Mutations in a minibinder against Spt4

The target is transcription elongation factor Spt4 from the TACK group.

Target sequence: MSRAKKTLSGYKACKNCKLIIPEDATQCPNCGSTEFTNNWRGMIAVIDPEKSCIAKRLGITKPGVYALELVEE

Starting binder sequence: SQYAIINYFFNQYNRISNVVFEKKVSKDISVRIVMKREGGKVYYFARIVNKKTGDKVYIAIEYDDKDKRALKKAKKTVLKIAKALQ

Computed backbone of the complex, before any changes:
């Protein structure tokens, strides 16, 4: 992670479904999980999940930005 | 908000003119990657288009700008996703 996350400062990733959400959220609006991480790399934007093969394969049913990869330390 | 993040991706992809990879993967699938270096990081913004389904996917990946394998890793990730759209 860079010294400062200026572009996405204040965001975190859901450990369960990978949705990128504001840091102050306490529950993932997509899957209900309360487990989050700041250690993620890459993002994929899903605008229309009903028409997206990738969204279908990832089980994504709601528009949003998702982490491509969760990174251990 | 999710809308703000999505608009950020779209704007970054459209503003950056430094194309580092472009390939027609199949009859209907094309990939284009642009690159920006900023603040000790290298950012790759990609768009994958499937003309047959109308599906468009925007991807952003960042690496340390000292990472000599960053472009190779970005290409591999983007092409893997593009293959899944076929």
């Amino acid at each position: 992670m860079s010294r400062a996350k200026k572009t996405l400062s204040g965001y975190k990733a859901c450990k369960n479904c990978k949705l990128i959400i504001p840091e102050d959220a306490t529950q993932c609006p997509n899957c209900g999980s309360t487990e989050f991480t700041n250690n993620w790399r890459g993002m994929i934007a899903v605008i229309d999940p009903e028409k997206s093969c990738i969204a279908k394969r990832l089980g994504i049913t709601k528009p949003g930005v998702y982490a491509l990869e969760l990174v251990e330390e | 908000s999710q809308y703000a993040i999505i608009n950020y991706f779209f704007n970054q992809y459209n503003r950056i003119s430094n194309v580092v990879f472009e390939k027609k993967v199949s009859k209907d699938i094309s990939v284009r990657i642009v690159m920006k270096r900023e603040g000790g990081k290298v950012y790759y913004f990609a768009r994958i288009v499937n003309k047959k389904t109308g599906d468009k996917v925007y991807i952003a990946i960042e690496y340390d700008d000292k990472d000599k394998r960053a472009l190779k890793k970005a290409k591999k990730t983007v092409l893997k996703i593009a293959k899944a759209l076929q």

Every structure here, and every gain, loss or tie in binding, is a computational estimate rather than a measurement.

1. I6Y/Y58M changes two binder residues: I6 in helix 1, which rests on target I47, and Y58 in strand 4, which shares a backbone hydrogen bond with target A45. Predicted affinity comes out about level, so the starting design remains the current lead. Y6 touches target A45 as well as I47, and M58 keeps the hydrogen bond, which needs no particular side chain.

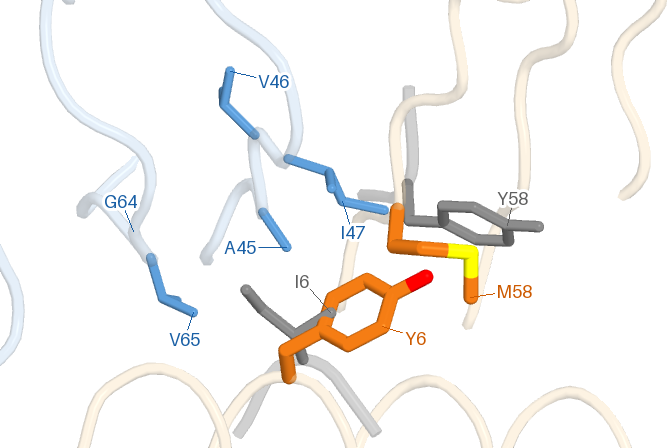
I6Y/Y58M near target A45 and I47, with old side chains gray, new ones orange and target residues blue. Only one of the repeated predictions is pictured each time, with dashes for its possible hydrogen bonds; some don't hold up in repeat predictions, and the text doesn't count them.

2. A84S adds a hydroxyl to a helix 2 alanine lying against target R57. The predicted call is little change in binding, and the mutation is dropped. S84 makes a backbone hydrogen bond with target R57, apparently trading one modest contact for another.

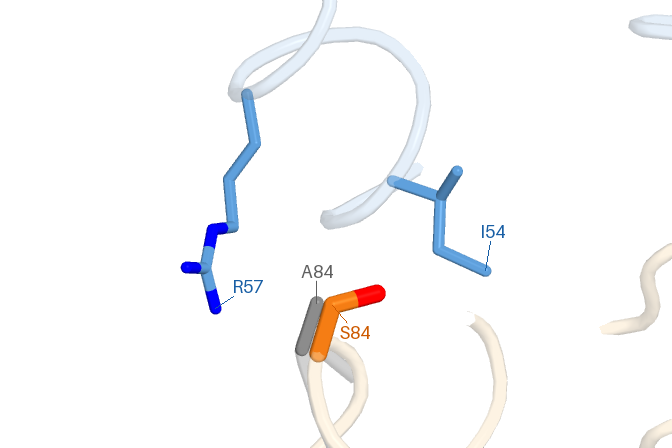
A84S beside target I54 and R57.

3. I5L/F9I alters helix 1, where I5 touches target Y11 and V65, and F9 touches target M43. The thing to know about this pair is that it greatly strengthens the predicted interaction, making this mutant the current lead. Both positions keep their partners, while L5 adds target I20 and I9 adds target V65. The helix probably fits this hydrophobic patch better, though neither mutation can be credited alone.

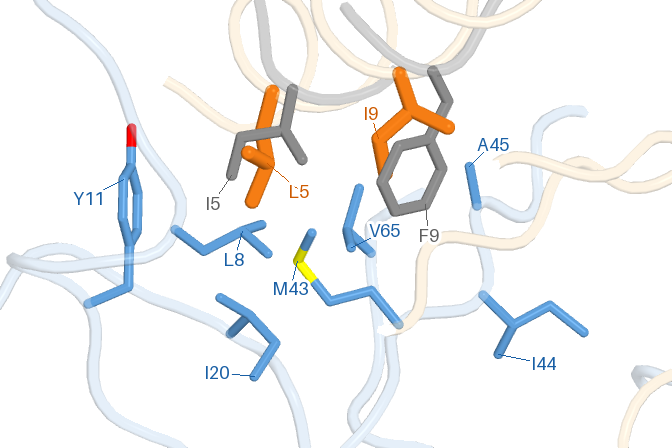
I5L/F9I among target Y11, I20, M43 and V65.

4. Y63L removes a strand 4 ring that lies against target R41. It leaves a far weaker binder in the prediction and is rejected. L63 finds no lasting contact, and binder E62 loses its backbone hydrogen bond to target R41. Binder I61 and I81 also lose contacts, suggesting that the flat tyrosine against the arginine steadies the neighboring interface.

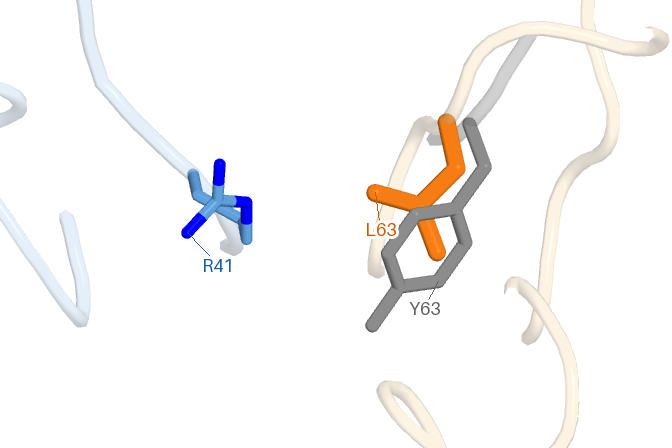
Y63L next to target R41.

5. I9W puts the largest side chain where isoleucine meets target M43 and V65. Against the current lead, this mutant is predicted to bind far more weakly, so I9 stays. W9 keeps target M43 and reaches L8, but gives up V65. The original phenylalanine also missed that valine, so a compact aliphatic residue seems to fit better than a ring.

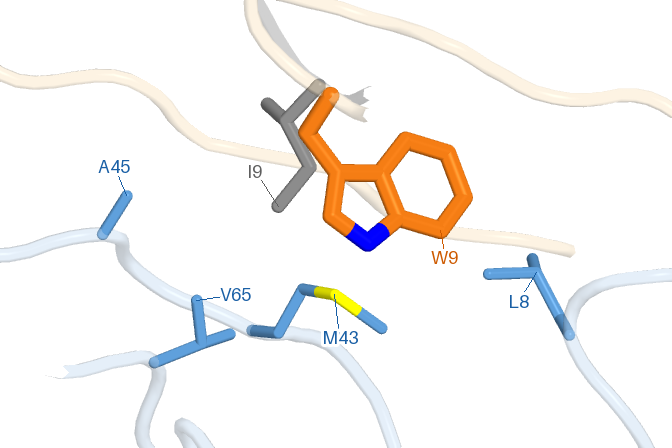
I9W with target L8, M43 and V65.

6. L85E puts an acid near the end of helix 2, where leucine touches target I54. Predicted affinity goes up, and this becomes the current lead. E85 still touches target I54, and binder A84 gains contact with target R57. A negative charge may suit the surroundings of that arginine, although no salt bridge appears.

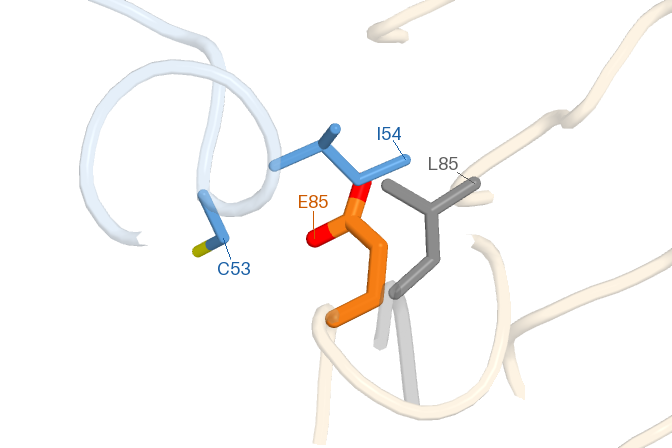
L85E beside target C53 and I54.

7. Y58E replaces a tyrosine that pairs with the backbone of target A45 and now also leans on target I47. The prediction here is reduced binding, and the tyrosine is kept. E58 preserves the backbone bond but loses the isoleucine contact. Since methionine is tolerated alongside I6Y, the likely problem is a charge beside a nonpolar surface, more than the missing ring.

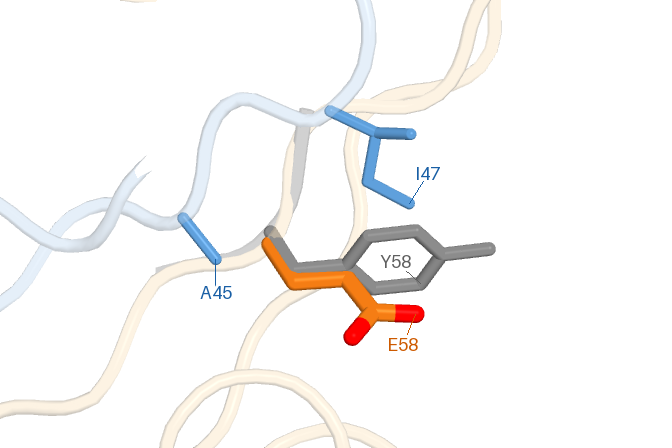
Y58E alongside target A45 and I47.

8. I81L moves the branch point of a helix 2 side chain that contacts target I54 and L68. This mutation strengthens the modelled interaction and joins the current lead. L81 has the same partners, while binder V57 loses its contact with target I54. The contacts do not explain the gain, though leucine's greater preference for helices may contribute.

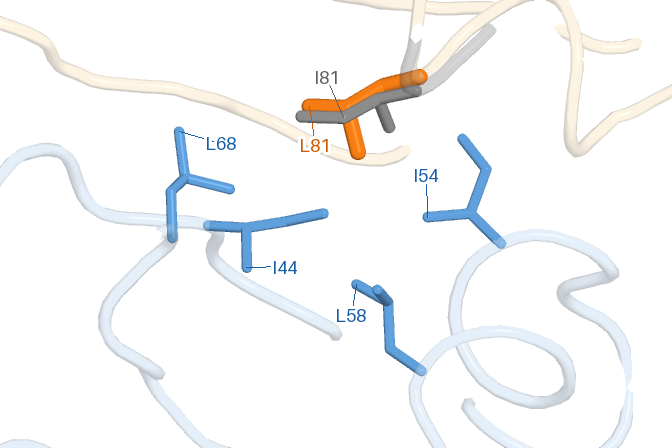
I81L among target I44, I54, L58 and L68.

9. Q2H replaces a helix 1 glutamine that touches target L19 and G64 and hydrogen bonds to the backbone of target I20 and V65. It leaves an about equally good binder by prediction, and the current lead stands. H2 retains only the contact with target G64, so the glutamine's hydrogen bonds may offer little net benefit over bonds to water.

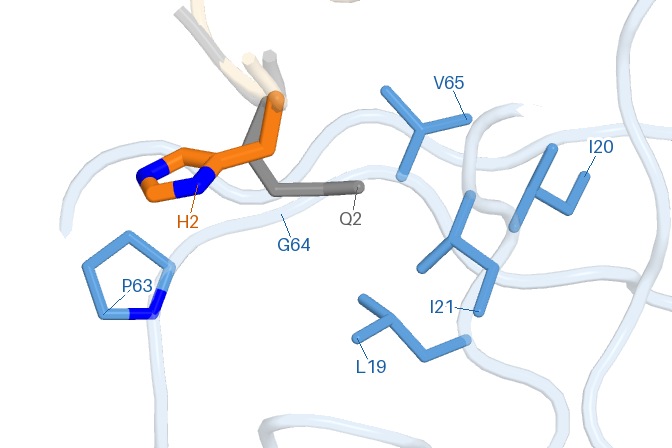
Q2H near target L19, I20, G64 and V65.

10. D55E/A84D changes D55 in strand 4, which touches target K51 and hydrogen bonds to S52, and A84, which now touches target I54 and R57. Mutant and current lead are predicted to bind about the same, and neither mutation is kept. E55 holds both neighbors without the hydrogen bond, while D84 leaves target I54 and gains a backbone hydrogen bond to R57. These exchanges may be minor, or they may cancel.

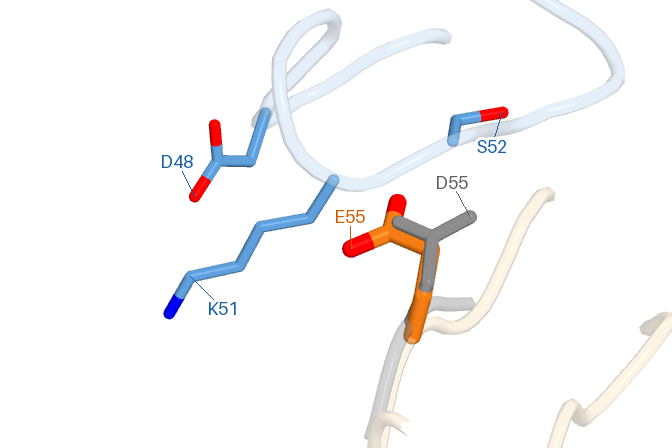
D55E beside target D48, K51 and S52.

11. L5R/E62N replaces the leucine against target Y11, I20 and V65, along with a strand 4 glutamate that grazes target K6 and T7. Computed affinity is essentially flat, so the current lead is unchanged. R5 loses only target I20, and N62 hydrogen bonds to target T7. Arginine's aliphatic stem probably stands in for part of the leucine, and the new bond may offset any cost.

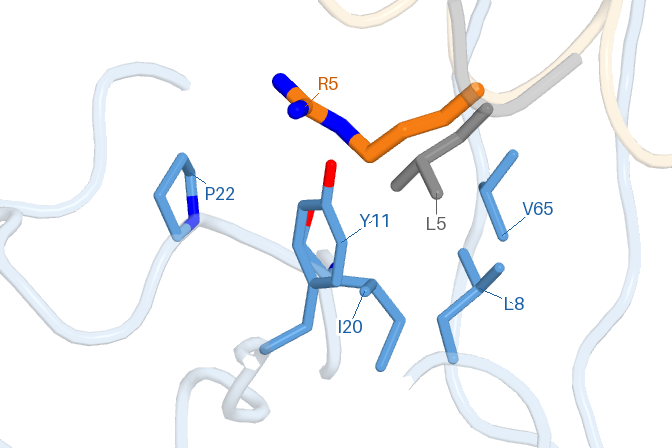
L5R with target Y11, I20 and V65.

12. K56I/A84L makes two positions more hydrophobic: K56 in strand 4, which has no stable target contact, and A84, beside target I54 and R57. The predicted call is enhanced binding, and both mutations enter the current lead. I56 just brushes target I47, while L84 keeps the alanine's partners. Leucine may cover them more fully, and isoleucine may favor the strand, but the two effects cannot be separated.

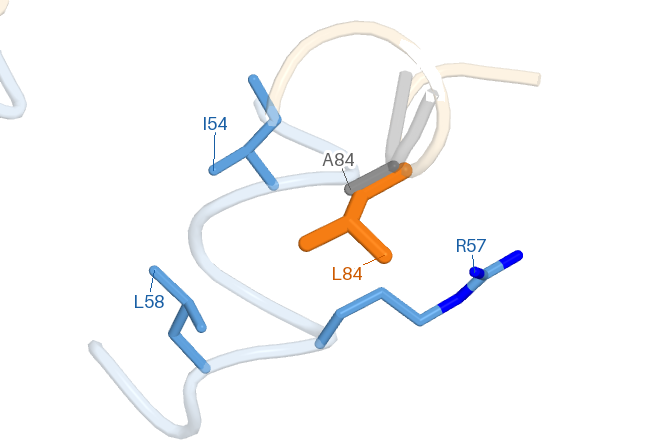
A84L against target I54, R57 and L58.

13. Q2H returns in the updated background, where glutamine still touches target L19 and G64 and bonds to the backbone of target I20 and V65. It leaves the predicted interaction much as it is, and Q2 stays. This time H2 has no persistent target contact at all, which again suggests that the position contributes little.

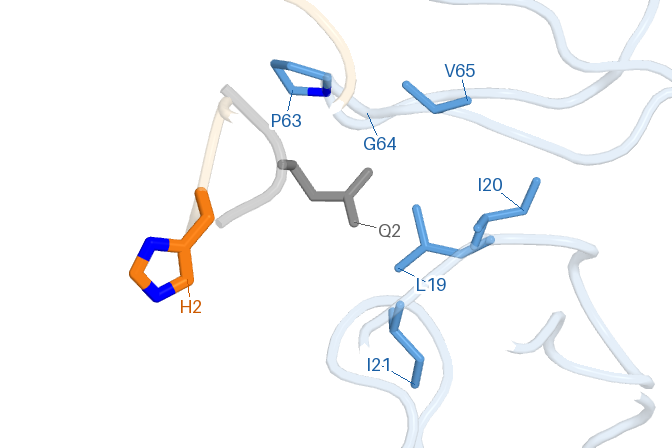
Q2H in the vicinity of target L19, I20, G64 and V65.

14. K73E reverses the charge of a helix 2 residue with no regular target partner. The resulting binder is expected to be about as good, and the mutation is not adopted. E73 does not engage the target either, which probably explains the indifference.

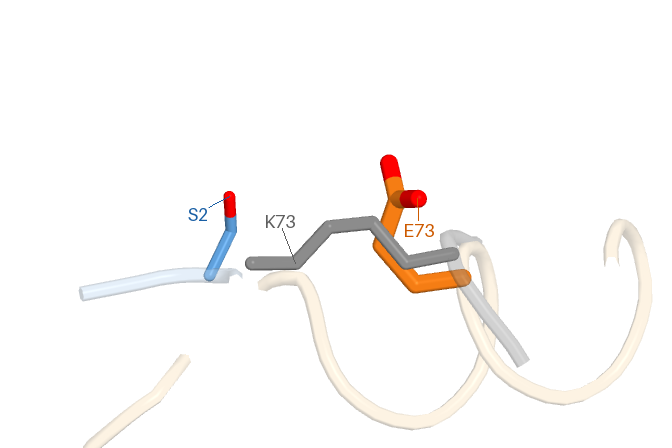
K73E shown with target S2.

15. I6F/E85Q enlarges I6, which contacts target A45, I47 and G64, and neutralizes E85, next to target I54. Compared with the current lead, this mutant is predicted to bind more weakly and is set aside. F6 exchanges target G64 for V46, while Q85 keeps its partner. Tyrosine is tolerated at position 6 in the first mutant, so the lost charge is a plausible cause, though neither mutation is tested alone.

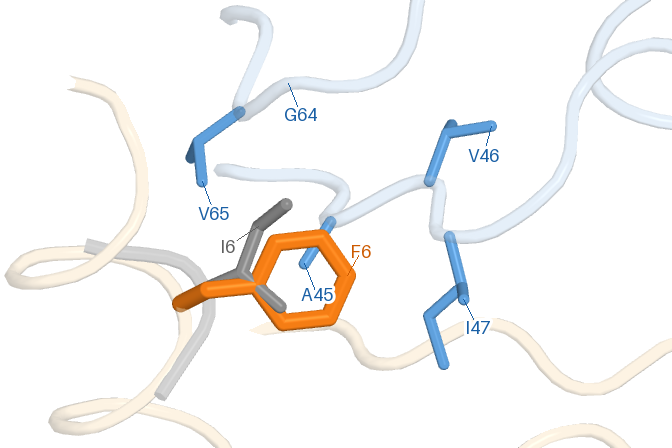
I6F near target A45, V46, I47 and G64.

16. D55R/I61Y alters strand 4 at D55, beside target K51 and S52, and at I61, which sits against target G42 and L68. Predicted affinity falls sharply, and the current lead holds. R55 gives up target S52 and bonds to the backbone of target K51, while Y61 trades target L68 for R41. A positive charge beside a lysine could be responsible, as could a bulky ring displaced from a hydrophobic contact.

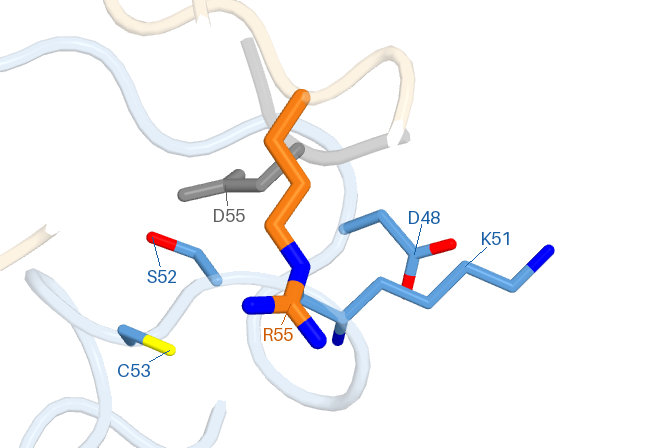
D55R near target D48, K51, S52 and C53.

17. I6Y/I59Q replaces the helix 1 isoleucine against target A45, I47 and G64, and a strand 4 isoleucine against target I44. The prediction is greatly reduced binding, so both are discarded. Y6 loses target G64, and Q59 shifts from target I44 to L68. Given the earlier tie involving I6Y, a polar amide in a hydrophobic site is the likelier cause, although the background differs.

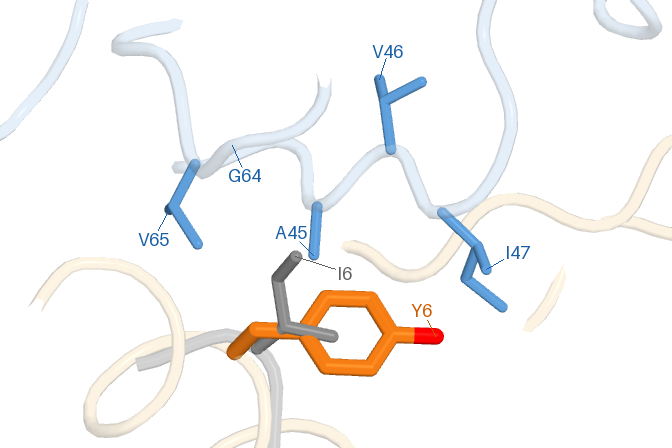
I6Y beside target A45, I47 and G64.

The best design overall carries I5L/F9I/K56I/I81L/A84L/L85E. It is predicted to bind far better than the start, with a confidently modelled interface.

Final binder sequence: SQYALINYIFNQYNRISNVVFEKKVSKDISVRIVMKREGGKVYYFARIVNKKTGDIVYIAIEYDDKDKRALKKAKKTVLKLAKLEQ

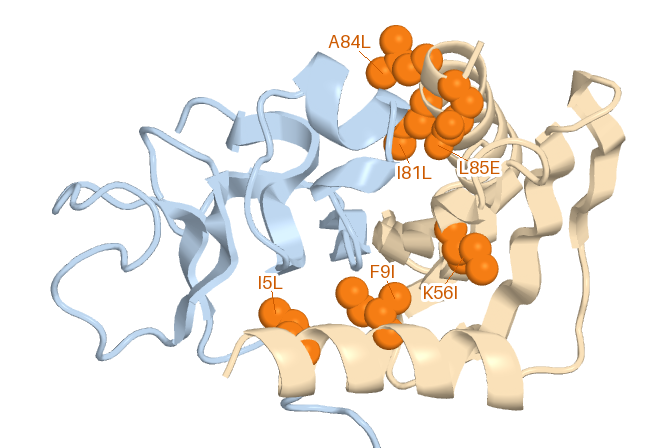
The final complex, with the target pale blue, the binder pale orange and side chains that differ from the start as orange spheres.

The predictions favor a binder whose strand 4 pairs, through the backbone at positions 58 and 60, with target A45 and M43. Along that strand they favor tyrosine at 63 against target R41, a largely nonpolar residue at 58 and, judging from double mutants, aliphatic residues at 59 and 61 against target I44 and L68. Helix 1 does best with L5 and I9 over target I20, M43 and V65. Helix 2 does best with L81 against target L68, and with L84 (tested only with I56) and E85 near target I54. Binder positions 2 and 73 appear more forgiving. The predictions argue against tryptophan at binder position 9, glutamate at 58 and leucine at 63, and less certainly against a polar residue at 59, arginine at 55 combined with tyrosine at 61, and neutralizing the charge at 85.